# Substitutions in a nanobody designed against NapD

Target, the chaperone NapD from Telmatospirillum: MSPKGPTSVRIGKFVEEEHRRWRDEGANLCGVLVLADPDRAQGVGAALAAMPGIEVHRIEDDGRLIVTIEDTDEEWAGQILTRLPTVEGVLATSLVYHHCE

Starting nanobody: QVQLVESGGGLVQPGGSLRLSCAASGSIYRLNLRGWYRQAPGKQRELVAHINSIGYTTYADSVKGRFTISRDNAKNTVYLQMNSLKPEDTAVYYCNENAFELSSSGKTLTYLGDSWGQGTQVTVSS

The two are predicted to dock like this:
């Protein structure tokens, strides 16, 4: 089946696949673009940075935040990724990149 | 610098379909997040859909199930198939790219910035 079939892979399905691979293959690192209201972006950045496993690399004036997520002792990166939409002020999350070592 | 050119906008009746295209040229970055945003008069620009370099997607709730984003890497082009269009979908649609660079180890992600197209008008009206 073509990797570009008529249905694009949803981020939720990606997280399920990464959980399976993490058990077998090693530690995970995810690059994520987080979209927030511009007026709330600094506060969202602070909230994300307080979450174990998350590092905030960039906050753009228009509300885009560039973050990375790594496994913690308590959660793997995929679980952390699925909780990002619950952070107040987050409008959307988009996976940029995943690395497994 | 990446240059983005949108096409495919127009006037359609409710329930109709349109397919938007966004062709990229210039400096093409291997690791990118491409997408579509839209802005209706008097409203903030909002995300419609994103697609990353390997095809993973994110959709706004308002378009899920009706719109499909896809990409053709050979043509450096991203598409937005819009079905079951509603008057609420009326907006200027903008193509966007966020470019990234990975360290050789794959452990450091650097954001290189973004590029935007000029926009294409989509009008859904009886």
């Amino acid at each position: 089946m073509s990797p570009k079939g008529p249905t694009s892979v949803r981020i939720g399905k990606f997280v399920e696949e990464e959980h399976r691979r993490w058990r077998d293959e090693g530690a995970n690192l995810c690059g994520v673009l987080v979209l927030a209201d511009p007026d709330r972006a600094q506060g969202v950045g602070a909230a994300l940075a307080a979450m174990p496993g998350i590092e905030v690399h960039r906050i753009e004036d228009d509300g885009r935040l560039i973050v990375t997520i790594e496994d913690t002792d308590e959660e793997w990166a995929g679980q952390i990724l699925t909780r990002l939409p619950t952070v107040e002020g987050v409008l959307a999350t988009s996976l940029v990149y995943h690395h497994c070592e | 610098q990446v240059q983005l050119v949108e096409s495919g906008g127009g006037l359609v009746q409710p329930g109709g379909s349109l397919r938007l295209s966004c062709a990229a040229s210039g400096s093409i970055y291997r690791l990118n997040l491409r997408g579509w945003y839209r802005q209706a008069p008097g409203k903030q620009r909002e995300l419609v859909a994103h697609i990353n370099s390997i095809g993973y997607t994110t959709y706004a709730d308002s378009v899920k199930g009706r719109f499909t984003i896809s990409r053709d890497n050979a043509k450096n082009t991203v598409y937005l198939q819009m079905n079951s269009l509603k008057p609420e979908d009326t907006a200027v649609y903008y193509c966007n790219e966020n470019a990234f660079e990975l360290s050789s180890s794959g452990k450091t992600l650097t954001y290189l910035g973004d590029s935007w197209g000029q926009g294409t008008q989509v009008t859904v009206s009886s």

The site lay mainly on NapD's strands, where hydrophobic L33, L35, I66, V96 and Y97 accompanied charged E60 and R64. The nanobody's CDR1 and CDR3 covered this surface, while CDR2 met target residues 93–95 and the loop around V9.

All structures and binding effects here were computed, not measured. Numbering is sequential along each chain, not an antibody scheme, and residues belong to the nanobody unless marked as NapD's or the target's. Each mutant was built from and compared with the incumbent, the best design so far.

## T58R/N96R

T58R/N96R scored far below the starting design. T58 in CDR2 had hydrogen-bonded to the backbone of target T93, and N96 in CDR3 had grazed target R64. No reliable pose emerged, so crowding or charge repulsion could only be suspected.

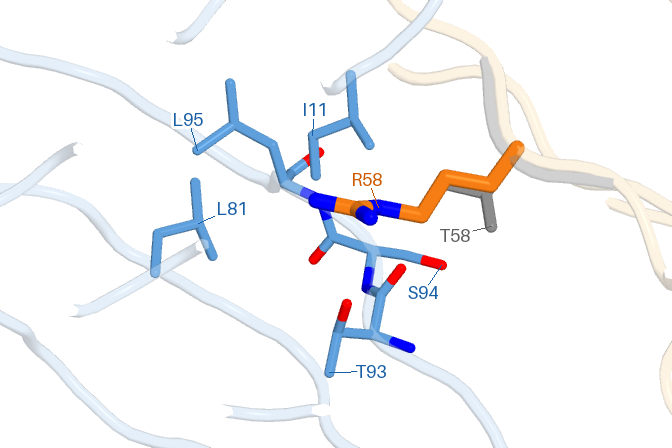
T58R overlaid on the earlier pose near target T93 and S94, with the old side chain gray, the new orange and target residues blue. The close-ups each come from a single predicted structure, whose polar contacts are dashed; the text counts only contacts that most of the models share.

## N98D/L102R

N98D/L102R was predicted to bind better and became the incumbent. In CDR3, D98 replaced a hydrogen bond to target R64 with a salt bridge, while R102 lay against target Y97 as leucine had. The charge pairing plausibly helped, though neither substitution was tested alone.

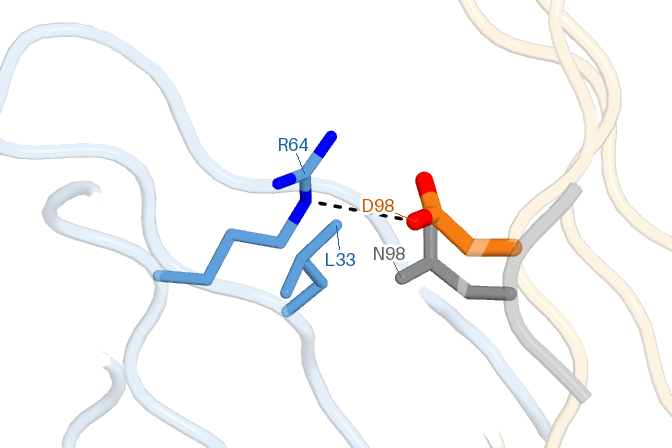
N98D beside target L33 and R64.

## L33R/Y56R

Predicted affinity was far lower for L33R/Y56R. L33 in CDR1 had rested on target L33, S94 and V96, and Y56 in CDR2 on target F14 and L95. The mutant could not be placed with confidence, perhaps because these largely nonpolar patches offered little to a charge.

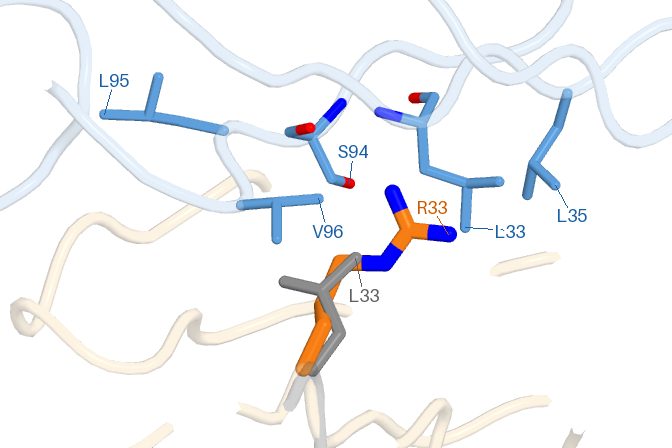
L33R overlaid on the earlier pose near target L33, S94 and V96.

## Y56G/K107R

The modelled interface deteriorated sharply with Y56G/K107R. R107 in CDR3 formed a salt bridge with target E101, but glycine gave up Y56's packing on target F14 and L95. Losing the ring probably outweighed the new charge pair.

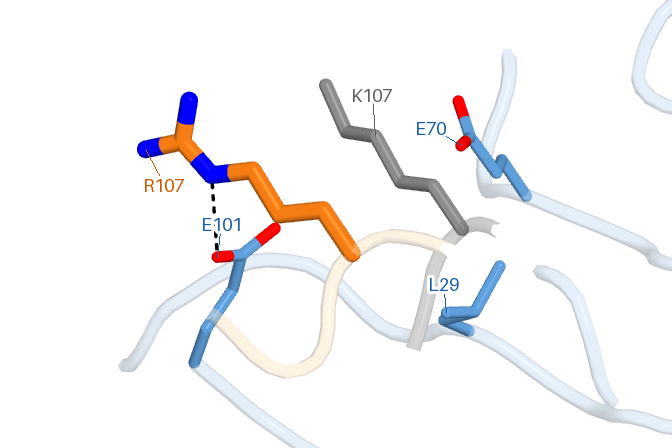
K107R near target L29, E70 and E101.

## D114V

D114V was superior by the score and was carried forward. D114 in CDR3 had paired with target R64 but also sat close to the like charge of target D62. Valine only brushed both, suggesting that relieving repulsion was worth more than this salt bridge, with D98 still engaging that arginine.

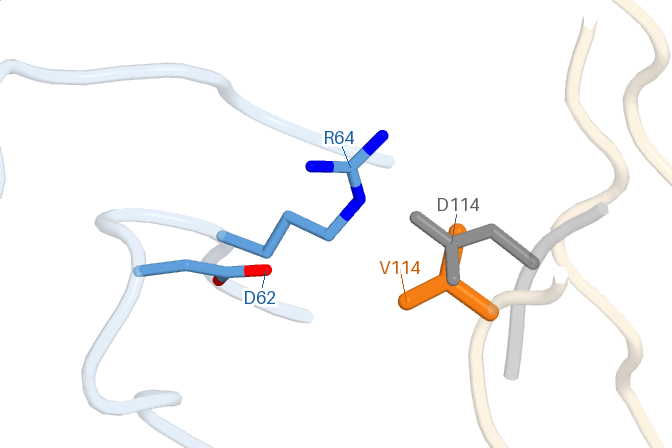
D114V beside target D62 and R64.

## Y56F/L109F

Y56F/L109F scored level with the incumbent, which stayed. F56 kept target L95 and added V9 and F14, so the tyrosine hydroxyl seemed dispensable. In CDR3, F109 retained most of leucine's contacts, trading target Y97 for V96.

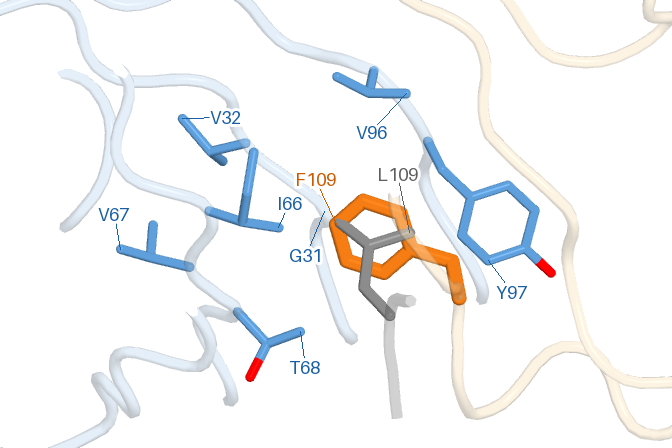
L109F among target G31, I66, T68, V96 and Y97.

## N96Q/D98I

N96Q/D98I was predicted to bind much worse. Q96 found no lasting contact, and I98 could not replace aspartate's salt bridge to target R64. The pose shifted, and framework Y37 lost its hold on target L35 and R64.

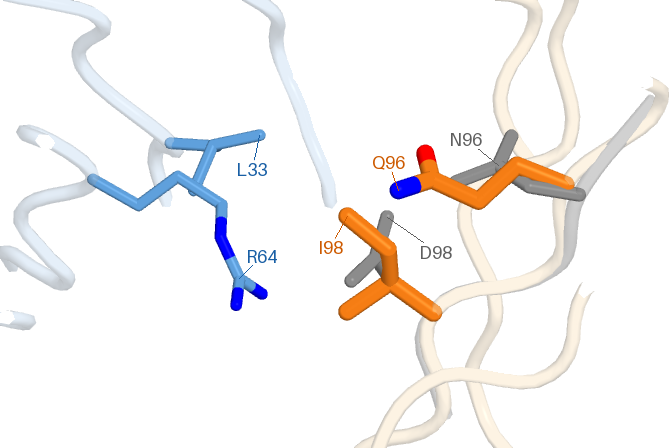
N96Q/D98I near target L33 and R64, with the old binder overlaid on the new pose.

## D98G

D98G alone was inferior by the score. Glycine surrendered both the packing and the salt bridge with target R64, which isolated the value of this side chain and supported a role for its charge.

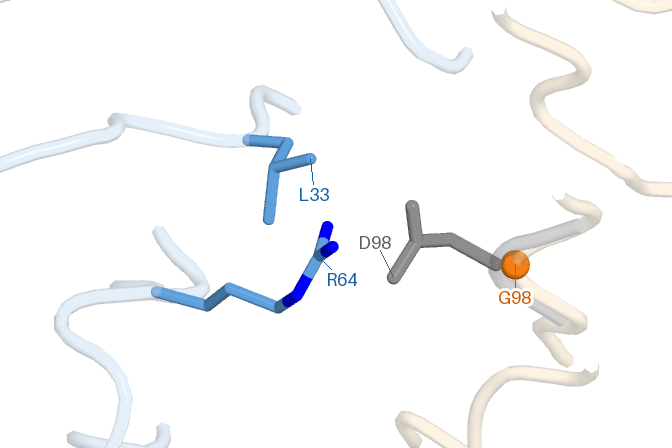
D98G near target L33 and R64.

## D98E/G106Y

Predicted affinity hardly moved with D98E/G106Y, and neither substitution was kept. Glutamate preserved the salt bridge to target R64. Y106 in CDR3 spread over target L29, Y97 and H99, but F100 lost target I66, possibly offsetting the added surface.

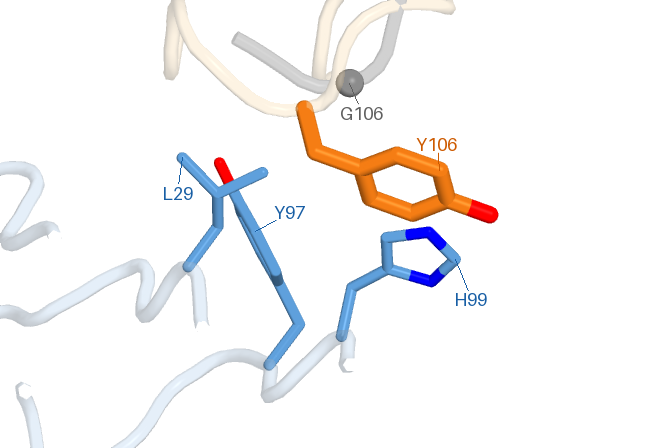
G106Y beside target L29, Y97 and H99.

## G55Y

G55Y scored about the same as the incumbent. This CDR2 glycine had lacked a stable contact, whereas tyrosine lay against target T7 and made a backbone hydrogen bond with target V9. These additions brought no net benefit.

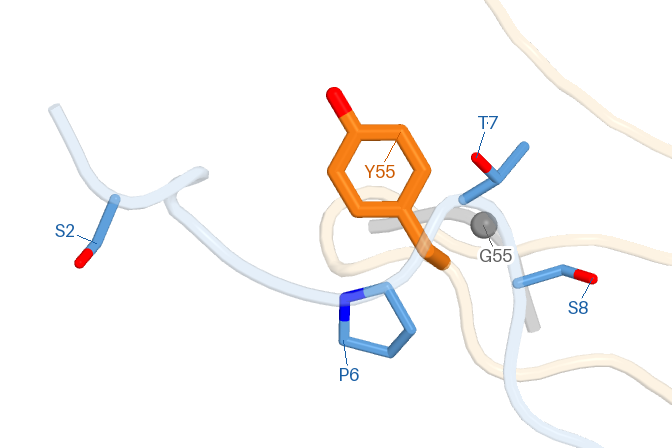
G55Y near target P6, T7 and S8.

## K107F

The modelled interface was essentially unchanged by K107F. Lysine had only skimmed target L29, H57 and E70, and the ring likewise skimmed target L29 and E101, as might be expected at the rim of a site.

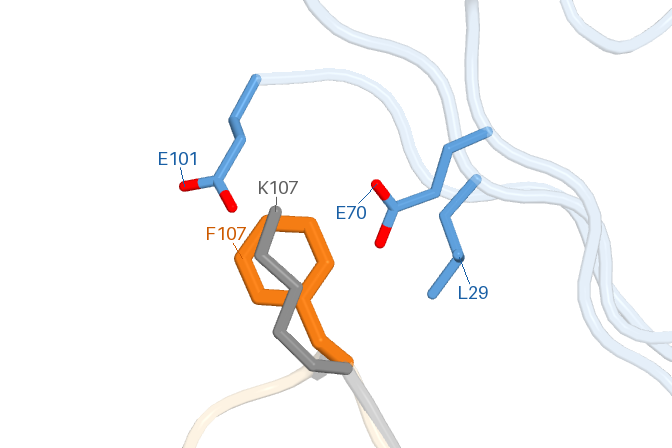
K107F near target L29, E70 and E101.

## N52K/L109V

N52K/L109V was far inferior by the score. N52 in CDR2 had hydrogen-bonded to the backbone of target L95, and L109 had covered target G31, I66, T68 and Y97. Lysine may have been too long or valine too short; without a dependable pose, the cause stayed open.

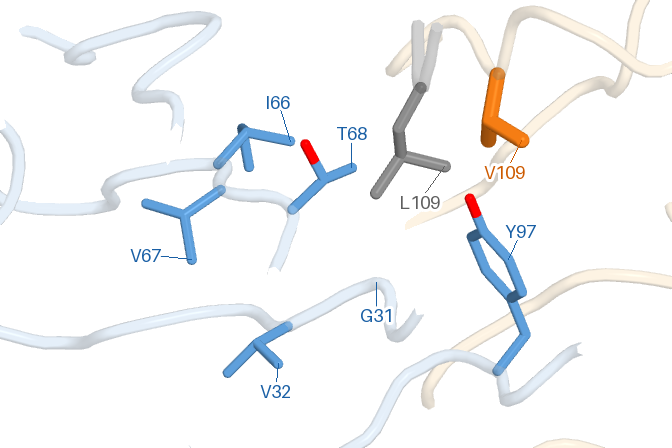
L109V overlaid on the earlier pose near target G31, I66, T68 and Y97.

## G55D

G55D was predicted to bind about as well as the incumbent. Aspartate made only glancing contact with target V9, so position 55 appeared to accept a charge as readily as a ring.

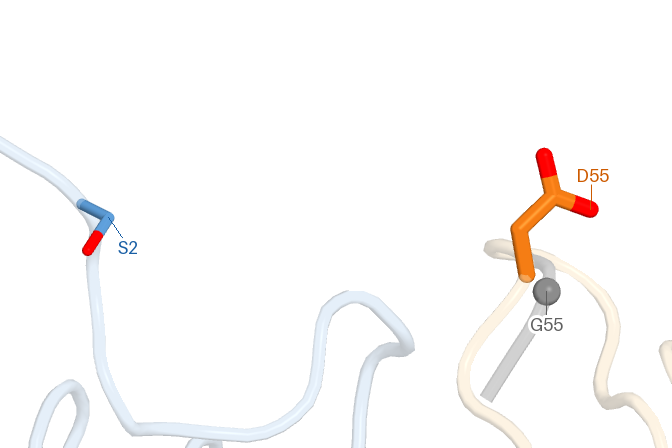
G55D near target S2.

## K107M

With K107M, predicted affinity again held steady. Methionine, like phenylalanine, only grazed target L29 and E101, implying that lysine's charge contributed little.

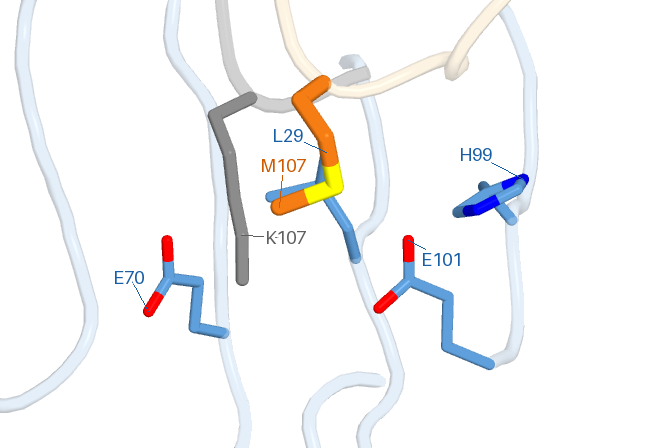
K107M near target L29, E70, H99 and E101.

## S105T

S105T scored on a par with the incumbent and was not retained. Neither serine nor threonine touched NapD consistently from this CDR3 position, and a new salt bridge between K107 and target E70 made no evident difference.

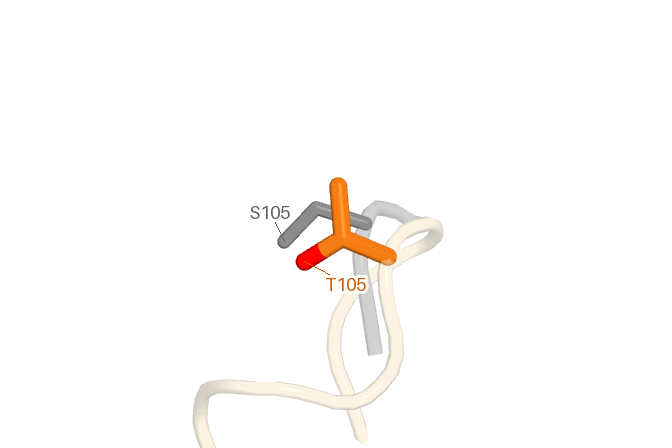
S105T, with no target residue close enough to draw.

## L33P/G55L

L33P/G55L scored far below the incumbent. Proline still met target L33, S94 and V96, and L55 made no lasting contact, but the pose moved and L31 lost target V96 and Y97. Since position 55 had tolerated other side chains, proline's constraint on the CDR1 backbone was the likelier cause.

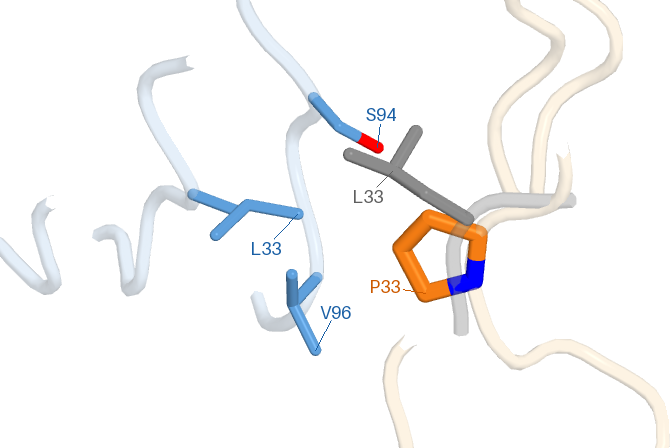
L33P near target L33, S94 and V96, with the old binder overlaid on the new pose.

## L109I

The modelled interface improved with L109I, making it the incumbent. Isoleucine kept target I66, T68 and Y97 and exchanged G31 for H57. Branching nearer the backbone may have fitted these strands more closely, although the contacts alone did not explain the gain.

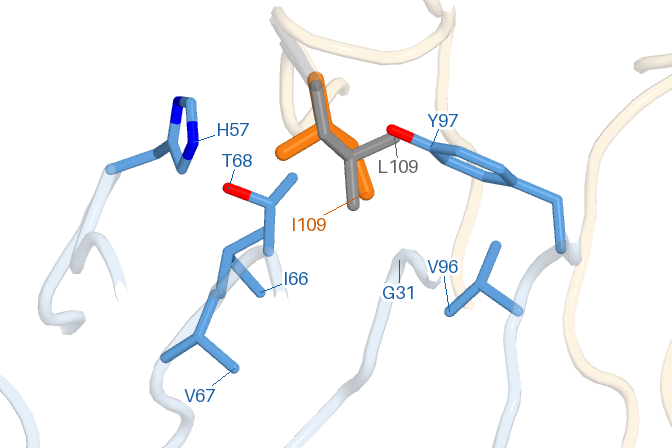
L109I among target G31, H57, I66, T68 and Y97.

## F100E/Y111K

For F100E/Y111K, predicted affinity was much lower. In CDR3, F100 had covered target I66 and V96, and Y111 target E60 and I66. No convincing pose was found, plausibly because two charges had replaced the rings shielding a hydrophobic patch.

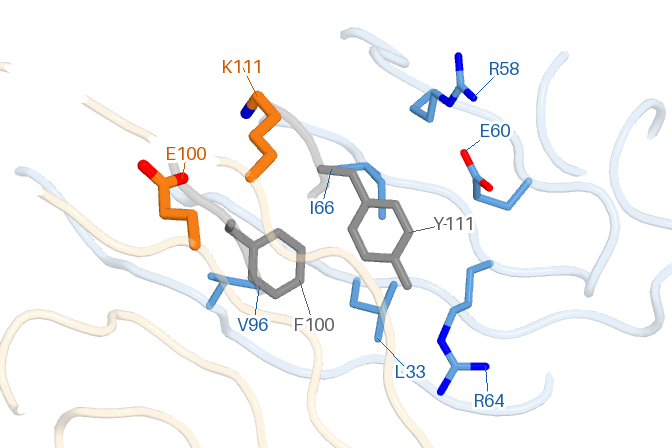
F100E/Y111K overlaid on the earlier pose near target E60, R64, I66 and V96.

## F100I/I109Y

F100I/I109Y was predicted to bind far worse. I100 kept target V96 but no longer reached I66. Y109 hydrogen-bonded to the backbone of target V67, yet S105 and G106 lost their backbone bonds to target H99 and Y97. Reshaping both side chains may have unsettled CDR3.

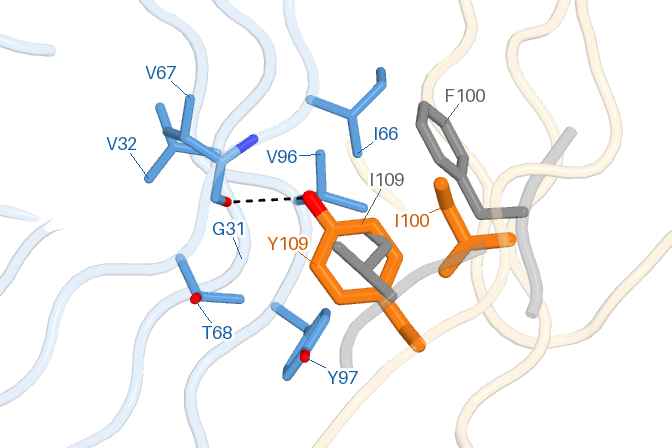
F100I/I109Y near target I66, V67, V96 and Y97.

## What the predictions favor against NapD

The best design carried N98D/L102R/L109I/D114V and scored far above the start, with a confidently predicted interface.

Final nanobody: QVQLVESGGGLVQPGGSLRLSCAASGSIYRLNLRGWYRQAPGKQRELVAHINSIGYTTYADSVKGRFTISRDNAKNTVYLQMNSLKPEDTAVYYCNEDAFERSSSGKTITYLGVSWGQGTQVTVSS

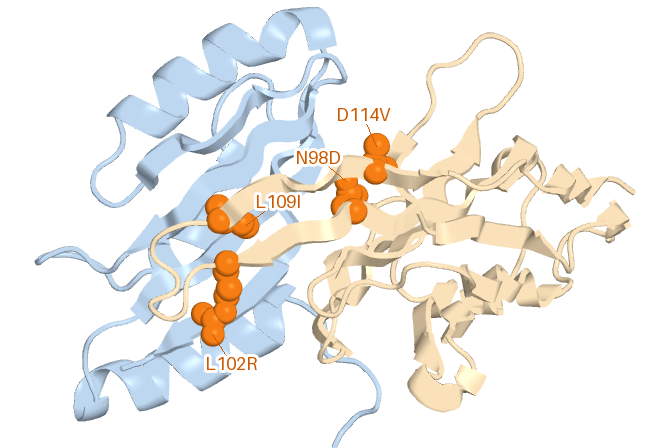
The final complex, with NapD pale blue, the nanobody pale orange and side chains that differ from the start as orange spheres.

The predictions favored hydrophobic coverage of NapD's strands: L31 and L33 around target V96, F100 and Y111 over target I66, and isoleucine rather than leucine at 109. They also favored an acid at 98 facing target R64 and a neutral residue at 114, near target D62. R102 rested on target Y97 and hydrogen-bonded to target H99, though its own contribution was never isolated.

In CDR2, the favored designs kept an aromatic ring at 56 against target F14 and L95, with small polar residues at 52, 57 and 58 bonding to the target's backbone. Positions 55, 105 and 107 tolerated the single substitutions tried, without predicted gain.

The changes to avoid were stripping the side chain from 98 and, on the evidence of paired substitutions only, putting charges on the hydrophobic patches, long basic residues at 52 or 58, proline at 33, or non-aromatic residues at 56 or 100.